Client: The target is a putative pterin-4-alpha-carbinolamine dehydratase from Gammaproteobacteria.

Target sequence: MAKADPNATKLTNAELEALGSTLFDWAVDASGETPRLVRKFLFANFADALAFTNRVGDAAEAANHHPLISLTWGEAVVEWWSHSAGGVTRNDIQMARTTDTLYSST

Starting minibinder: RVTIRSNGPLPPEVERRIRELLEMPFGRSYQLARYRDENGRTRMALIFIRREEDDGELDVDVEVYLGAAAEAVLAAQ

Folding the sequences together gives this model.
Amino acid sequence: MAKADPNATKLTNAELEALGSTLFDWAVDASGETPRLVRKFLFANFADALAFTNRVGDAAEAANHHPLISLTWGEAVVEWWSHSAGGVTRNDIQMARTTDTLYSST
Amino acid sequence: RVTIRSNGPLPPEVERRIRELLEMPFGRSYQLARYRDENGRTRMALIFIRREEDDGELDVDVEVYLGAAAEAVLAAQ
């Protein structure tokens, strides 16, 4: 099935091109029913982590595409995937790149 | 218990990335890594991690494809 197929845990040539440098920073978590892009971001304190998650949230609202964000003191874990596709799409890759840009401008 | 299979000696850069991924709680995951080969050229590696809990013991299998092997796996789609 396309949603649960092993292709969501393997990159196509097109997905490799799209993931490029993003895949070197993000892991694909294929543990569950739907693969997702995951990256952990570190900060000096809780306030910086919270501010970062708010900026990711703003980008998510603007794109009408939303991640899972796990926030704790000094750390934010961001996970991107597309429920309707059952895994990672080019849109998720783009959102991961946006997330990276938000982090590097922190 | 961590078991690592690779198509060649593990470069330090790849070992470091594996260690980082092992700190994440993924049951199955994969990622690309960059490394320098013996000729100083930048190559890529594809790292697959699978975790299984068996009788209360955590078994982790890591499969690494280096260079051309990584490219072949990705091209096979």
């Amino acid at each position: 099935m396309a949603k649960a197929d092993p292709n969501a845990t393997k990159l196509t040539n097109a997905e490799l091109e799209a993931l490029g440098s993003t895949l070197f920073d993000w892991a694909v978590d294929a543990s569950g029913e739907t693969p997702r892009l995951v990256r952990k971001f570190l900060f000096a304190n809780f306030a910086d982590a919270l501010a970062f998650t708010n900026r990711v949230g703003d980008a998510a609202e603007a794109a009408n595409h939303h991640p899972l964000i796990s926030l704790t003191w000094g750390e934010a874990v961001v996970e991107w995937w597309s429920h309707s596709a059952g895994g990672v799409t080019r849109n998720d890759i783009q959102m991961a790149r946006t997330t990276d840009t938000l982090y590097s401008s922190t | 218990r961590v078991t690592i299979r690779s198509n060649g000696p593990l470069p330090p850069e790849v070992e470091r990335r594996i260690r980082e991924l092992l700190e994440m709680p993924f049951g199955r995951s994969y990622q690309l890594a960059r490394y320098r080969d013996e000729n100083g050229r930048t190559r890529m590696a594809l790292i697959f991690i699978r975790r299984e809990e068996d009788d209360g013991e955590l078994d982790v299998d890591v499969e690494v494809y280096l260079g051309a092997a990584a490219e072949a796996v990705l091209a096979a789609q």

Consultant: All structures and binding outcomes here are computed, not measured.

Client: In the first trial, would the binder change L32->M disrupt binding?

Consultant: No, predicted binding looks undisturbed. On the binder's second strand, methionine lies against the target's L23 and F24 just as leucine does, and a backbone hydrogen bond to L23 appears. Either flexible, oily side chain seems to suit this patch. The parent sequence, meaning the best design so far, keeps leucine.

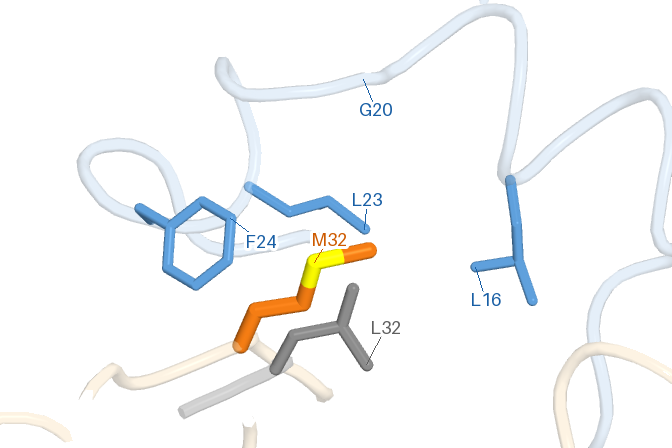
L32->M beside the target's L16, G20, L23 and F24, with the old side chain gray, the new one orange and target residues blue. These views use one predicted model apiece and draw its polar contacts as dashes; the text follows the consensus of the predictions, so the two can differ.

Client: Does binding get worse or better with A33->F?

Consultant: Much worse, most likely. This second-strand alanine only grazes the target's F24, and with phenylalanine the binder has no reliably predicted placement. The ring may be too bulky, though there are no new contacts to confirm that. Alanine stays.

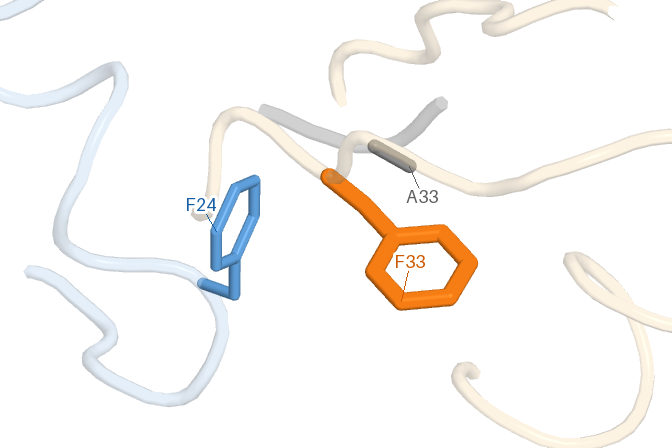
A33->F near the target's F24.

Client: Determine whether binding rises after G27->S.

Consultant: Yes, it is predicted to rise sharply. This loop glycine hydrogen-bonds to the target's S31 through its backbone. Serine keeps that bond and adds one from its hydroxyl, which plausibly secures the loop. The binder's Q31 also trades a bond to the target's L23 backbone for one to the D25 backbone. S27 joins the parent sequence.

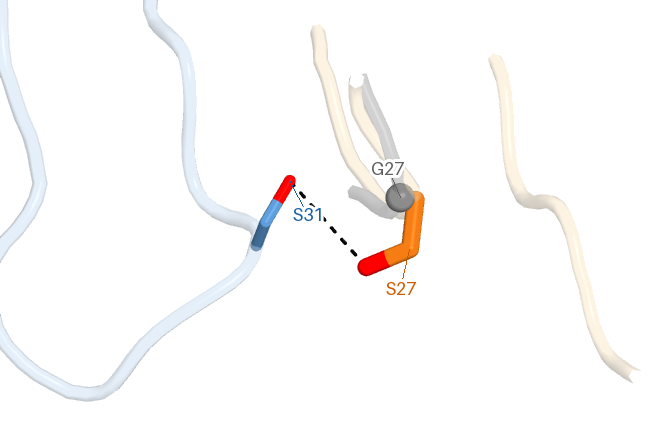
G27->S next to the target's S31.

Client: True or false: Q31->T would cost the binder some of its binding.

Consultant: True, the prediction shows a loss. From the second strand, glutamine reaches the target's D25 backbone and rests on W26 and A27. Threonine bonds to the W26 backbone instead and packs only against A27. The binder moves, and its Y30 and L32 lose contacts with the target's L23. Threonine is probably too short to stand in, so glutamine remains.

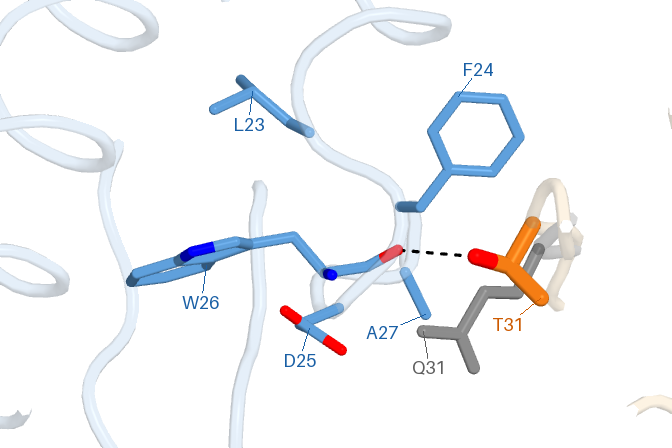
Q31->T alongside the target's L23, F24, D25, W26 and A27.

Client: Would R28->P disrupt binding?

Consultant: Yes, severely, according to the prediction, and no trustworthy bound arrangement emerges. The binder's R28, on the second strand, pairs its backbone with the target's A30 and S31. Proline lacks an amide hydrogen and restricts backbone shape, so it probably spoils that pairing. The change is dropped.

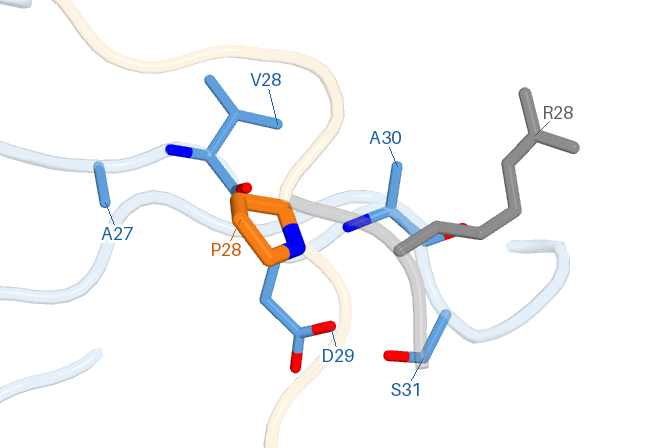
R28->P, overlaid on the earlier design's pose, with the target's A27, V28, D29, A30 and S31.

Client: And with R28->K, is binding worse or better?

Consultant: Most likely neither. Lysine keeps the backbone bonds to the target's A30 and S31 and the packing against A30. Together with the proline result, this suggests that the backbone matters more here than arginine's particular tip, although both side chains are long and positive. The parent sequence retains arginine.

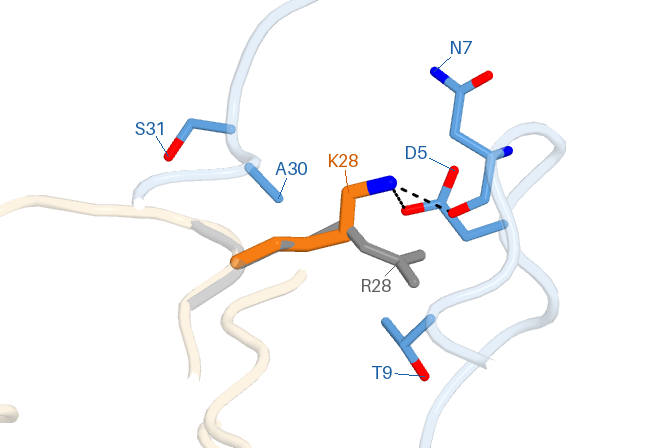
R28->K, with the old binder overlaid on the new pose, near the target's D5, N7, T9, A30 and S31.

Client: Determine whether binding rises after R34->P.

Consultant: No, predicted binding falls steeply. Arginine leans on the target's F24 from the second strand, whereas the proline variant finds no dependable position on the target. Proline likely distorts the strand, and it removes a long side chain that can cover an aromatic ring. R34 stays.

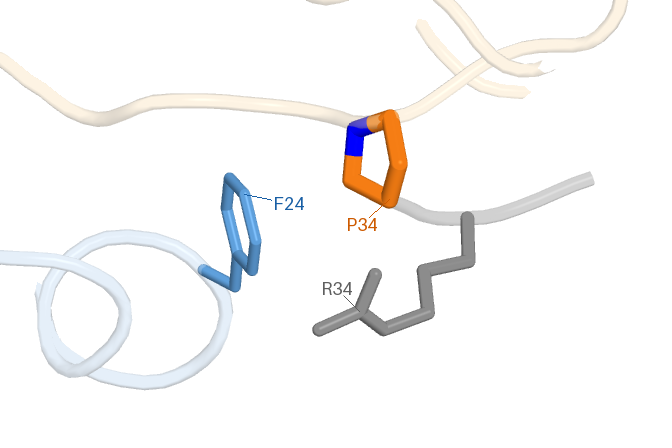
R34->P beside the target's F24.

Client: True or false: F26->M would cost some binding.

Consultant: False; it gains binding in the model. Both side chains sit in the binder's loop against the target's D29 and V38. The binder settles a little differently, and its L32 leaves the target's G20. Flexible methionine may fit better than a rigid ring, but the contacts alone don't explain the gain. The parent sequence now carries M26 as well as S27.

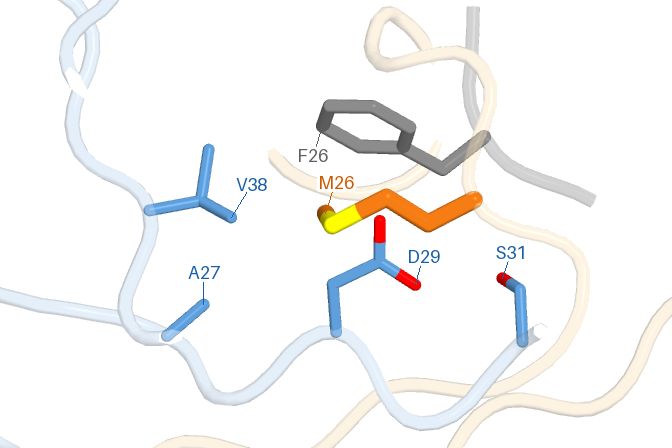
F26->M among the target's A27, D29, S31 and V38.

Client: Would Q77->S disrupt binding?

Consultant: No, binding is expected to hold at about the same level. The binder's last residue merely brushes the target's N13, and serine makes no lasting contact. This end of the chain seems to contribute little, and the parent sequence is unchanged.

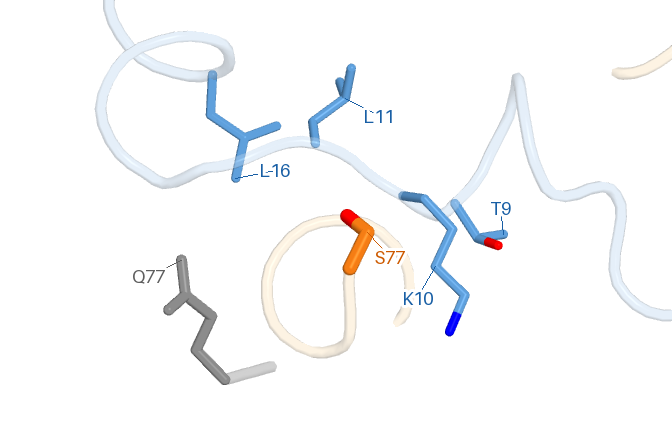
Q77->S, with the old binder overlaid on the new pose, near the target's T9, K10, L11 and L16.

Client: Is the A33->P variant worse or better at binding?

Consultant: Far worse, in all likelihood. Like alanine, proline hardly reaches the target's F24, but the binder shifts. Its neighboring L32 loses both the backbone bond to the target's L23 and the packing on F24, and its Y30 comes off L23. A new salt bridge from the binder's R17 to the target's D25 doesn't compensate. Proline probably bends the strand out of shape, so alanine is kept.

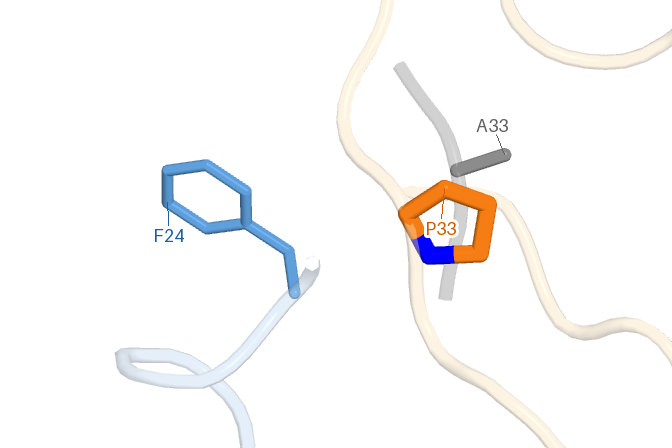
A33->P near the target's F24.

Client: Determine whether binding rises after M44->Y.

Consultant: No, it falls in the prediction. Methionine on the binder's third strand touches the target's F24, and so does tyrosine, so the contacts leave the drop unexplained. A stiff ring with a polar tip may be less able to mold around F24. M44 remains.

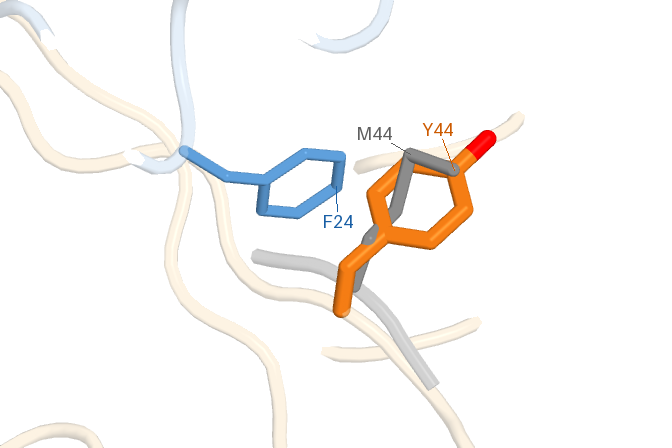
M44->Y against the target's F24.

Client: True or false: A33->R would cost some binding.

Consultant: True, a great deal is predicted to be lost. Where alanine makes only slight contact, arginine bonds to the target's F24 backbone and forms a salt bridge with D25. But the binder is displaced: its R17 loses the target's F24 backbone, its Q31 loses the D25 backbone and its Y30 loses L23, each finding another partner. With phenylalanine and proline also doing poorly, the position seems to need a small residue that leaves the strand intact. Alanine stays.

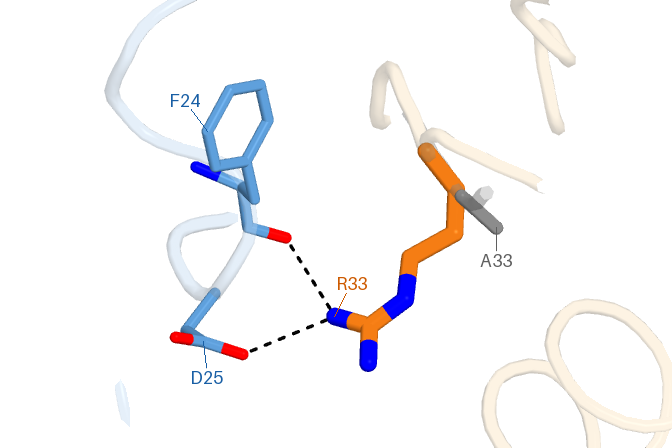
A33->R with the target's F24 and D25.

Client: Would Q31->L disrupt binding?

Consultant: Yes, modelled binding is badly disrupted. Leucine lies against the target's D25, W26 and A27, but cannot make glutamine's hydrogen bond to the D25 backbone. The binder repositions, losing its Y30 packing and L32 backbone bond with the target's L23, while its R17 swaps the target's F24 for D25. Considering threonine too, I infer that this spot needs both reach and a polar tip. Glutamine is retained.

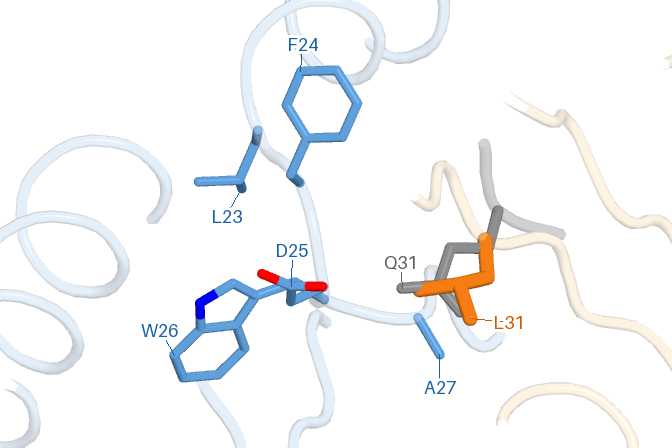
Q31->L alongside the target's L23, F24, D25, W26 and A27.

Client: Does V73->I make binding worse or better?

Consultant: Probably neither. On the binder's second helix, valine and the slightly larger isoleucine both just skim the target's L16. The extra carbon apparently finds nothing more to grip, and the parent sequence keeps valine.

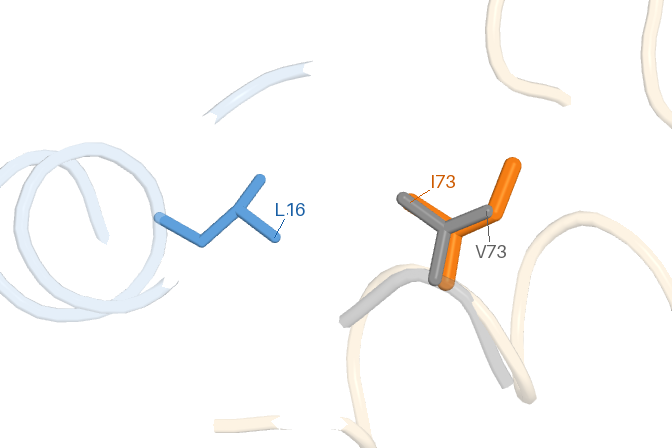
V73->I near the target's L16.

Client: Determine whether binding rises after R34->P, now that the parent sequence has M26.

Consultant: No, the computed binding falls again, though less drastically. This time there is a bound pose, with proline touching the target's F24 as arginine does. The binder shifts, so that its L32 meets the target's G20 and its L74 lifts off the target's L16. Strain in the strand is again a plausible cause, and arginine stays.

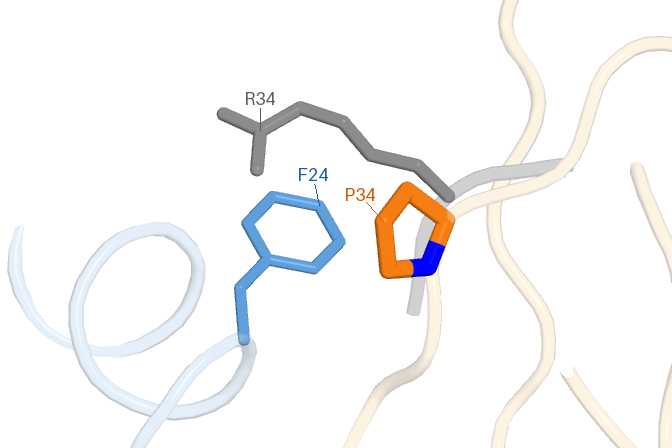
R34->P in the M26 binder, beside the target's F24.

Client: True or false: R50->L would cost some binding.

Consultant: False; binding is predicted to be retained. This third-strand arginine has only glancing contact with the target's D5 and P6, while leucine rests on the target's K3. The binder moves and its L74 loses the target's L16, with no clear net effect. The site looks peripheral, and the change is not adopted.

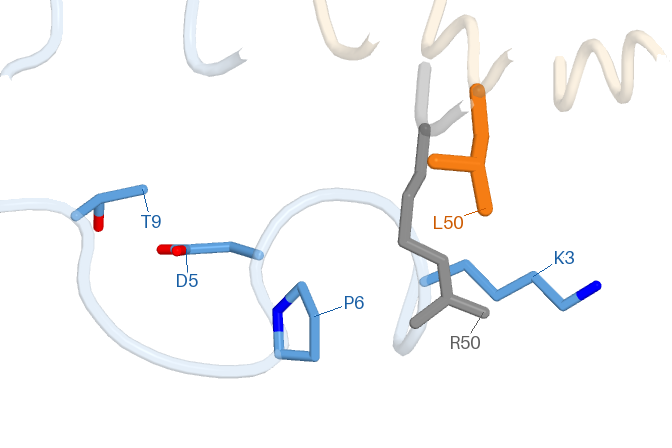
R50->L near the target's K3, D5, P6 and T9.

Client: Would L32->K disrupt binding?

Consultant: Yes, it is expected to weaken binding. Leucine covers the target's L23 and F24 and pairs with the L23 backbone. Lysine abandons L23, bonding to the target's E17 backbone and lying along G20, S21 and F24. As the binder slides, its Y30 also loses the target's L23, and its L74 loses L16. Since methionine is tolerated, the likely trouble is a charge on an oily patch. Leucine stays.

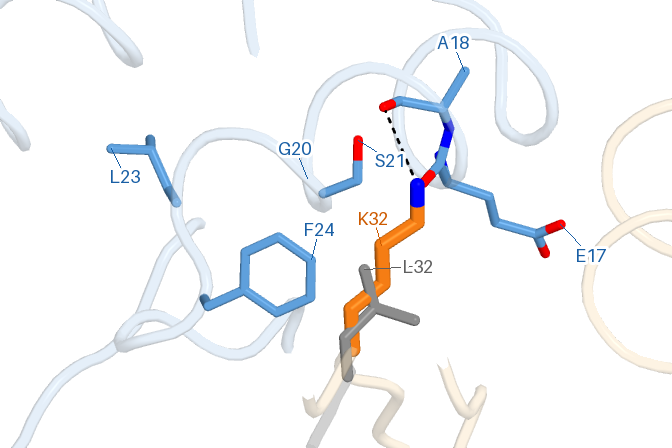
L32->K among the target's E17, A18, G20, S21, L23 and F24.

Client: Which design comes out best overall?

Consultant: The one combining G27->S and F26->M. Its predicted binding is far better than the starting design's, and its interface is modelled with confidence.

Final sequence: RVTIRSNGPLPPEVERRIRELLEMPMSRSYQLARYRDENGRTRMALIFIRREEDDGELDVDVEVYLGAAAEAVLAAQ

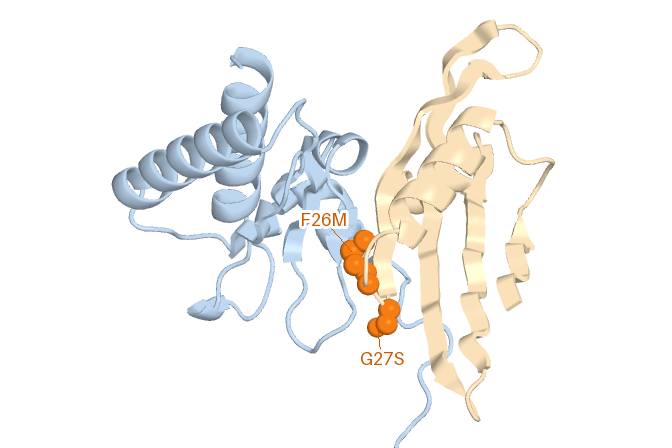
The whole final complex, with the target pale blue, the binder pale orange and the side chains that differ from the start as orange spheres.

Client: What does this target want from a binder?

Consultant: The predictions favor an undistorted strand whose backbone pairs with the target, running from binder R28 at the target's A30 and S31, through binder Y30 at V28, to binder L32 at L23. In the loop before it, they favor serine at 27 to hydrogen-bond with the target's S31, and methionine over phenylalanine at 26, against the target's D29 and V38.

Along the strand, arginine or lysine serves at 28, glutamine supplies the long polar side chain at 31, leucine or methionine suits 32, and alanine is preferred at 33. The binder's L32, R34 and M44 gather around the target's F24, whose backbone bonds to the binder's R17. The binder's Y30, L46 and F48 cover the target's L11, its L74 meets the target's L16, and its E23 forms a salt bridge with the target's K40, though no trial changes those particular binder residues.

The predictions argue against proline at binder positions 28, 33 or 34, large side chains at 33, threonine or leucine at 31, lysine at 32 and tyrosine at 44. The changes at 50, 73 and 77 make little difference. Above all, the models favor keeping the binder's Y30 and L32 seated on the target's L23, since new salt bridges to the target's D25 do not make up for losing that fit.